# Reading a nanobody interface, change by change

Our starting design is a nanobody whose CDR loops rest against a largely helical patch of a 4Fe-4S ferredoxin-type domain-containing protein from Myxococcia.

The target: MNKLARMFKLGLAYTVALFTAFASLPACDDLEAAYDCNQICNRYQECLDDDYDTSACASRCRDDAENDNFADQAEDCQACIDDRSCVDATFGCAAECAAIVP

The starting nanobody: DVQLVESGGGLVQPGGSLRLSCAYSGSSIKLWYMDWYRQAPGKERELVAGIEVFGSNRADSTNYADSVKGRFTISRDSAKNTVYLQMNSLKPEDTAVYYCNALLRVRLVVENYWGQGTQVTVSS

The two are predicted to dock like this:
Amino acid sequence: MNKLARMFKLGLAYTVALFTAFASLPACDDLEAAYDCNQICNRYQECLDDDYDTSACASRCRDDAENDNFADQAEDCQACIDDRSCVDATFGCAAECAAIVP
Amino acid sequence: DVQLVESGGGLVQPGGSLRLSCAYSGSSIKLWYMDWYRQAPGKERELVAGIEVFGSNRADSTNYADSVKGRFTISRDSAKNTVYLQMNSLKPEDTAVYYCNALLRVRLVVENYWGQGTQVTVSS
Repeated sequence: MNKLARMFKLGLAYTVALFTAFASLPACDDLEAAYDCNQICNRYQECLDDDYDTSACASRCRDDAENDNFADQAEDCQACIDDRSCVDATFGCAAECAAIVP
Repeated sequence: DVQLVESGGGLVQPGGSLRLSCAYSGSSIKLWYMDWYRQAPGKERELVAGIEVFGSNRADSTNYADSVKGRFTISRDSAKNTVYLQMNSLKPEDTAVYYCNALLRVRLVVENYWGQGTQVTVSS
């Protein structure tokens, strides 16, 4: 009797938590764009401008990345600057990153 | 307005250690790479160690002359705008004036800068 009542209450709590979690989860593409935007904006500050507003940069980049072409540009920019020095990224990735950072 | 200032040189016995510092200062300044050079009397200036900045969560790239590998370590502290050369197991042949050379971005201009040098003497 007590086990059945516990199992029923656990099943209800699990169902509610699962439904709430599904409703609030972002899409995988949104998580990738957020990662790419943060990497690009932080790298610009680290290599080029200590005073660069990375929060504003990342927010604008994430909003623009709702467009698939812009999200692809951000992915290409991040992939280009990854594993490159400040010198190599600045001179080698300008075209890939021009839509995201100055 | 840009300054490179070396410090930490001195007299030390063979087998001893010193840490050299190169501090860079200026308005809107970013370090892209820094090299340590040395010049002994009557000899040409030679590269000792270099560090190239990657930024992000990536480790910086370092390189060393063969004569100092395993004994010298280059590192940086970006919060202090300073690059260090830790010199261990010093030998008389390490006696030289040590200079830092930095590629710095100052606003929109990228140029090389040299410090004045600091003397290191390794003697019994």

Numbering runs sequentially along each chain, without an antibody scheme. All structures and binding effects here are computed, not measured, and may be mistaken.

CDR1 meets the target around C47 and F91, CDR2 follows its D83 to C86 stretch, and CDR3 reaches its L48. We compare each variant with the baseline, the best design so far.

## W32K + F54W + S56M

The binder's W32 lies against the target's C86, V87, T90 and F91. F54 covers target residues D83 to S85, and S56's backbone hydrogen-bonds to the target's E46. This variant is predicted to bind far less tightly. No reliable pose emerges; lysine on a largely nonpolar patch is one suspect among the changes.

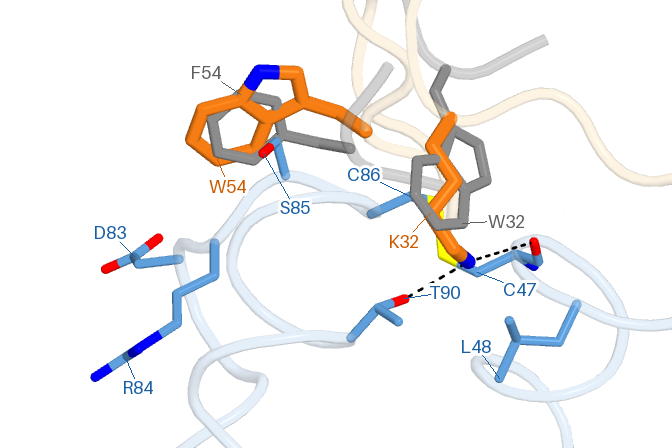
W32K and F54W near target C47, S85 and C86, with old side chains gray, new ones orange and target residues blue. The close-ups each come from a single predicted structure, whose polar contacts are dashed; the text follows the consensus of the predictions, so the two can differ.

## R58K

In CDR2, R58 forms a salt bridge with the target's D83. With lysine there, the binder is expected to track the baseline closely. K58 pairs with both D82 and D83 on the target, so either positive side chain apparently serves. We keep arginine.

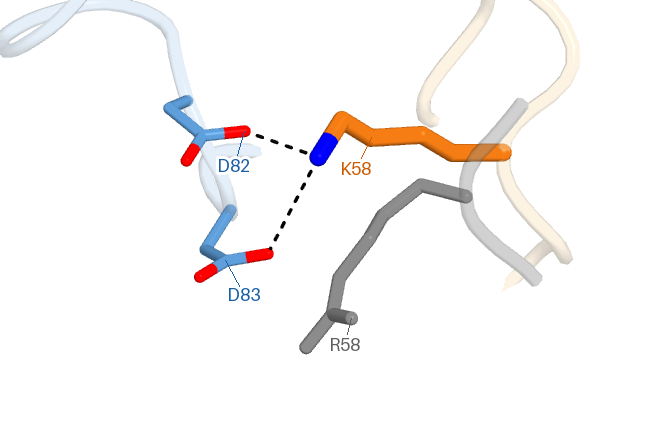
R58K beside target D82 and D83.

## W32L

Now we change only W32, which also hydrogen-bonds to the target's C47 backbone. The predicted grip tightens, and this becomes our baseline. Leucine retains only the target's C86, but the binder's Y33 and L103 now reach target V87, and R105 hydrogen-bonds to target Y44. A smaller side chain may let neighboring loops settle closer, despite some lost contacts.

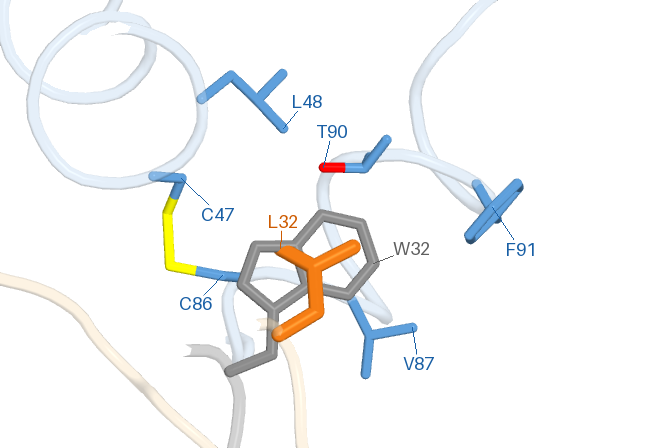
W32L amid target C47, C86, V87 and F91.

## L32P + G55P + S56T

L32 touches the target's C86, G55 grazes its E46 and C86, and S56 grazes its E46. The modelled complex is much weaker, with no dependable arrangement. Proline restricts backbone shape, but we cannot single out one change.

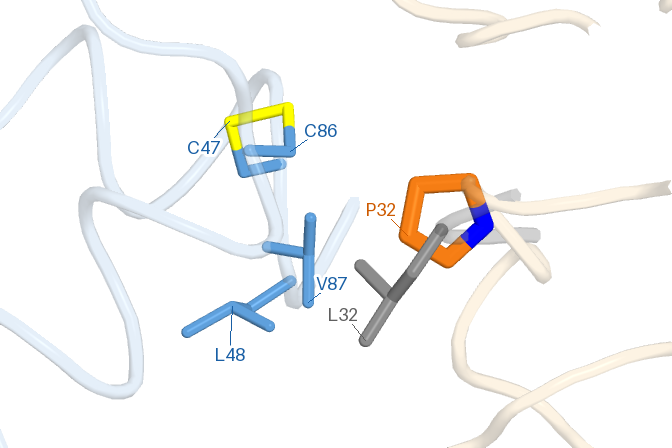
L32P, laid onto the earlier pose, near target C47, C86 and V87.

## E52T

E52 hydrogen-bonds to the target's S85 and touches its V87, while sitting near the similarly charged D88. With threonine, we expect the binder to fall far behind the baseline. No convincing pose remains. Perhaps glutamate's reach to S85 outweighs the repulsion.

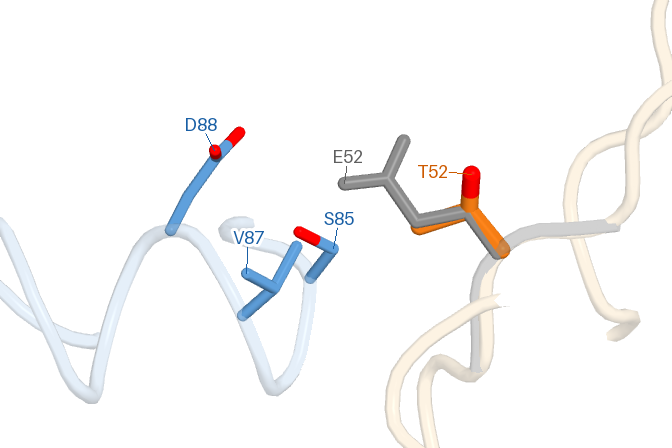
E52T beside target S85, V87 and D88.

## R58G

In this baseline, R58 leans against the target's R43, another positive residue. Changing it to glycine loosens the predicted grip. G58 makes no lasting target contact, suggesting that a long side chain contributes even beside a like charge.

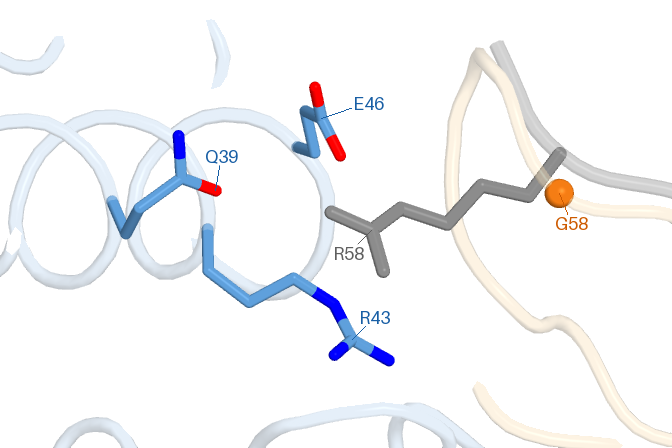
R58G near target Q39, R43 and E46.

## L103I

L103, in CDR3, rests on the target's V87. The isoleucine variant is predicted to bind less tightly. It still touches V87, and the binder's L32 gains target L48, so the contacts don't explain the loss.

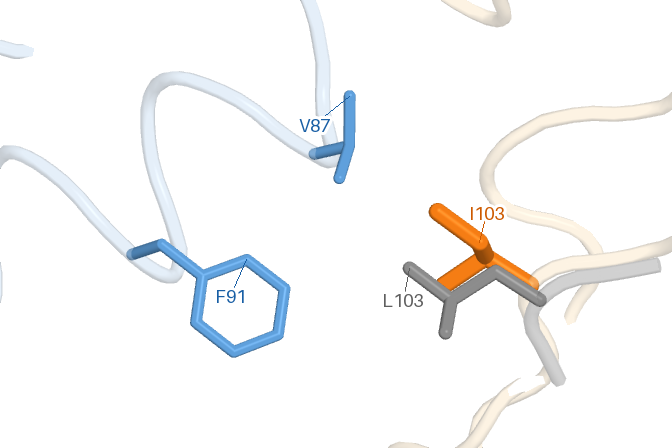
L103I beside target V87 and F91.

## E52I + F54L + S56E

E52 holds the target's S85, F54 covers its R84 and S85, and S56 skims its E46. With these changes, the binder is expected to trail the baseline badly, and its placement becomes uncertain. Losing glutamate's hydrogen bond would fit what we saw with E52T, though the other changes may contribute.

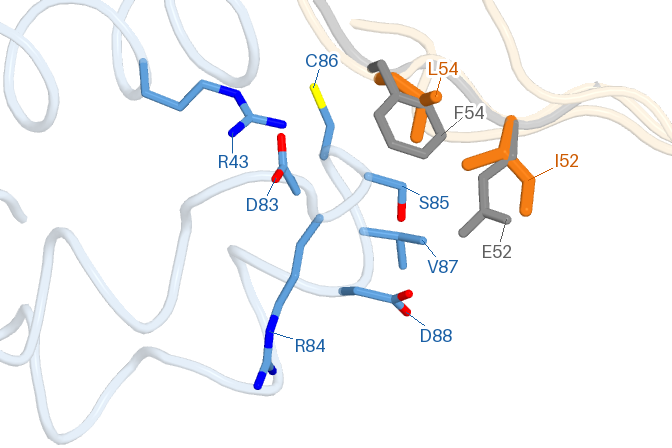
E52I and F54L, laid onto the earlier pose, near target R84, S85 and D88.

## K30R

K30, in CDR1, hydrogen-bonds to the target's E46 backbone, lies along its C47 and L48, and forms a salt bridge with its D50. Arginine sharply loosens the predicted grip, leaving no trustworthy pose. The charge is unchanged, so lysine's compact tip probably matters.

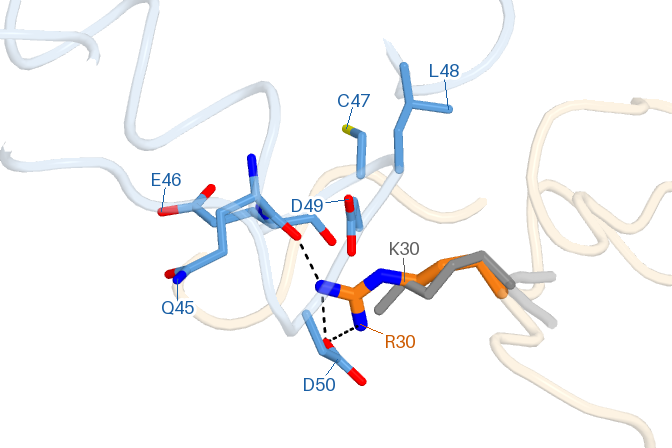
K30R beside target E46, C47, L48 and D50.

## G55L

G55 only brushes the target's E46 and C86. The leucine variant is predicted to bind far less tightly, with no settled pose. Leucine may suit this loop's shape poorly, but we have no contacts to confirm that.

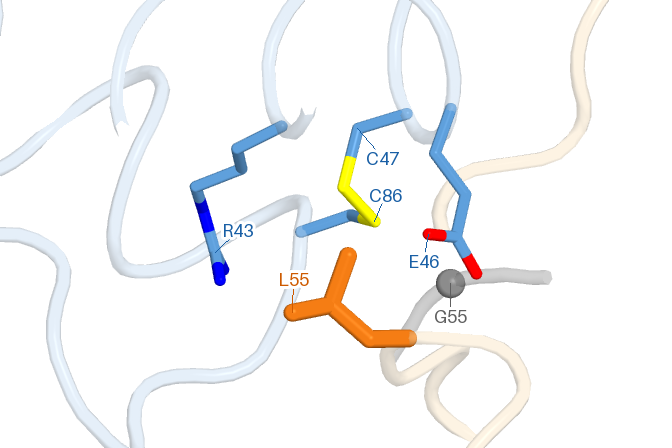
G55L near target R43, E46, C47 and C86.

## V53S + R58D + V110T

V53 shares a backbone hydrogen bond with the target's C86, R58 meets its R43, and V110 touches its F91. With this trio, we expect the binder to fall well short of the baseline. No reliable complex appears. Two nonpolar side chains turn polar and a charge reverses, and any of these could be responsible.

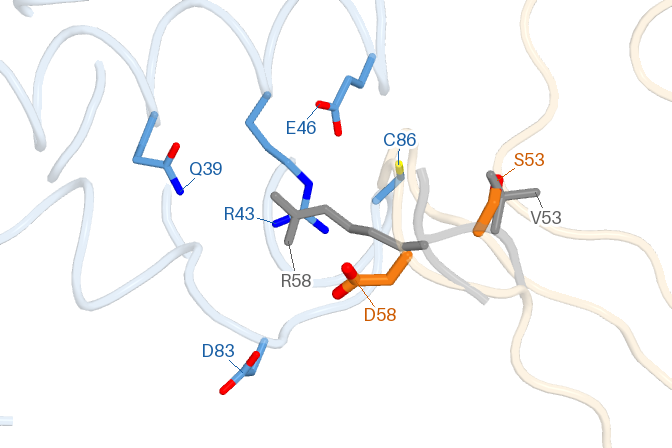
R58D and V53S, laid onto the earlier pose, near target R43, D83 and C86.

## K30R + F54P + L108R

K30 pairs with the target's D50, F54 lies over its R84 and S85, and L108 has no consistent target contact. The predicted grip is greatly loosened, and the pose is unresolved. K30R did this alone, so we learn little about its companions.

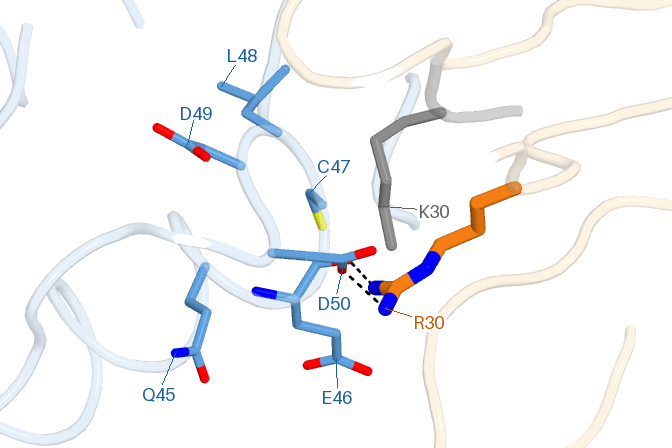
K30R near target E46, L48 and D50.

## R105L

R105 hydrogen-bonds to the target's Y44 and L48 backbone, and also leans on L48. With leucine, the modelled complex is far weaker and has no credible pose. Leucine's side chain cannot donate hydrogen bonds, which likely explains the loss.

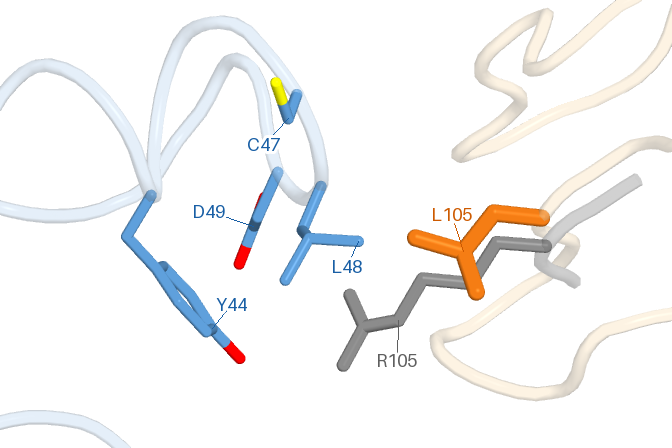
R105L beside target Y44 and L48.

## G55P

We return to G55, with its faint contact with the target's E46 and C86. With proline as the only change, the binder is expected to outbind the baseline by a wide margin, and we carry it forward. P55 nestles against the target's C47 and C86, although F54's backbone bond to target R43 and L103's contact with target V87 disappear. The ring may both fit this spot and steady the loop. Its earlier failure in combination evidently depended on the accompanying changes.

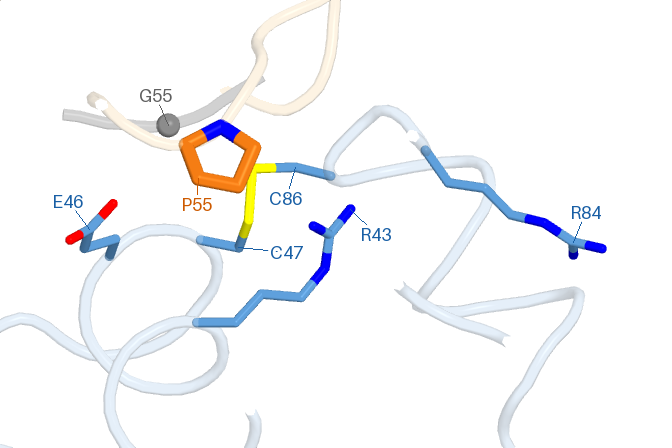
G55P among target R43, E46, C47 and C86.

## S28N + F54Y + P55W

S28 just reaches the target's D51, F54 covers its R84 and S85, and P55 touches its C47 and C86. Together, these changes tighten the predicted grip and give us a new baseline. N28 hydrogen-bonds to target D49, and Y54 keeps phenylalanine's contacts. W55 spreads across target Q39, R43, E46, C47, I81 and C86 and hydrogen-bonds to the R84 backbone. That broad fit plausibly helps, but this variant cannot apportion the credit.

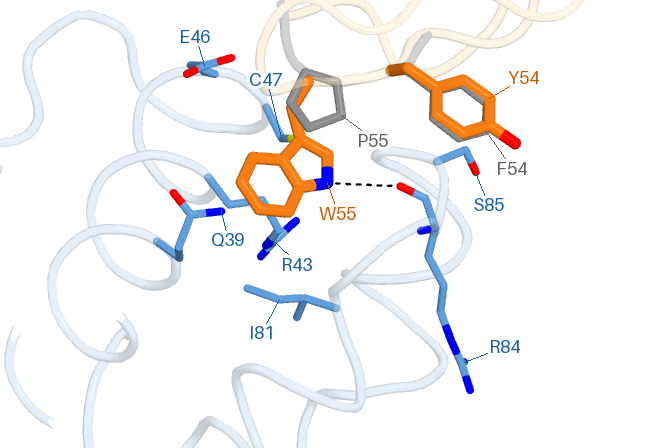
P55W and F54Y against target Q39, R43, I81, R84 and S85.

## V110I

V110, in CDR3, rests against the target's F91. The isoleucine variant is predicted to bind more tightly, so we keep it. The partner is still F91; the extra carbon may simply cover its ring better.

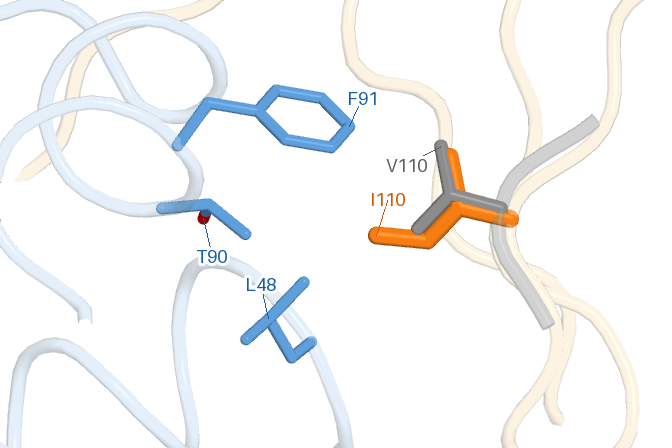
V110I near target L48, T90 and F91.

## W55V

W55 spans the target's Q39 to C47 helical face and reaches its I81, R84 and C86. With valine, we expect the binder to lag far behind the baseline. V55 touches only target R43 and E46, while the binder's L32 loses target C86 and E52 loses target V87. This supports a role for tryptophan's broad ring and hydrogen bond.

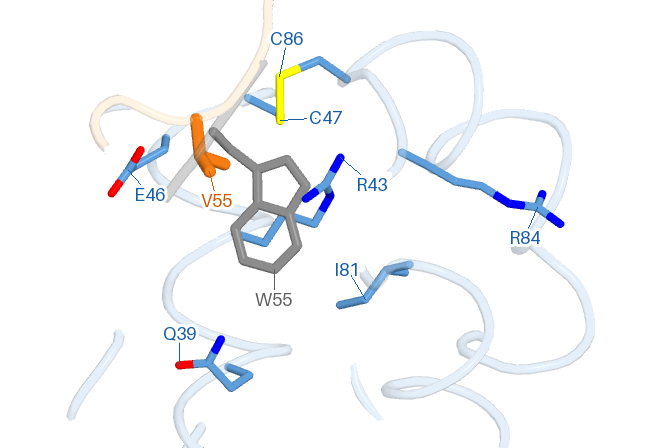
W55V among target R43, E46, I81, R84 and C86.

## What the target asks of a binder

The best design carries S28N + W32L + F54Y + G55W + V110I. It has a confidently modelled interface and is predicted to bind far better than the start.

Its sequence: DVQLVESGGGLVQPGGSLRLSCAYSGSNIKLLYMDWYRQAPGKERELVAGIEVYWSNRADSTNYADSVKGRFTISRDSAKNTVYLQMNSLKPEDTAVYYCNALLRVRLVIENYWGQGTQVTVSS

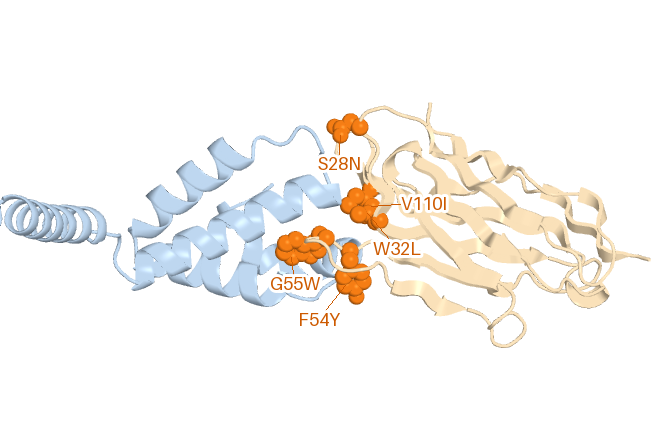
The final complex, with the target pale blue, the binder pale orange and side chains that differ from the start as orange spheres.

The predictions favor a ring at binder position 55, against the target's C47 and C86: proline serves, and the best design uses tryptophan. They favor leucine over tryptophan at 32, leucine over isoleucine at 103, and isoleucine at 110 against the target's F91.

Around these, they favor keeping the binder's polar anchors: K30 for target E46 and D50, E52 for target S85, and R105 for target Y44 and L48. Position 58 accepts arginine or lysine near target D83. V53's backbone bond and an aromatic residue at 54 persist in the best design, though neither position was tested alone.

The models argue against leucine or valine at 55, glycine at 58, threonine at 52 and leucine at 105. Even arginine for lysine at 30 is disfavored, so matching an anchor's charge appears insufficient without matching its shape.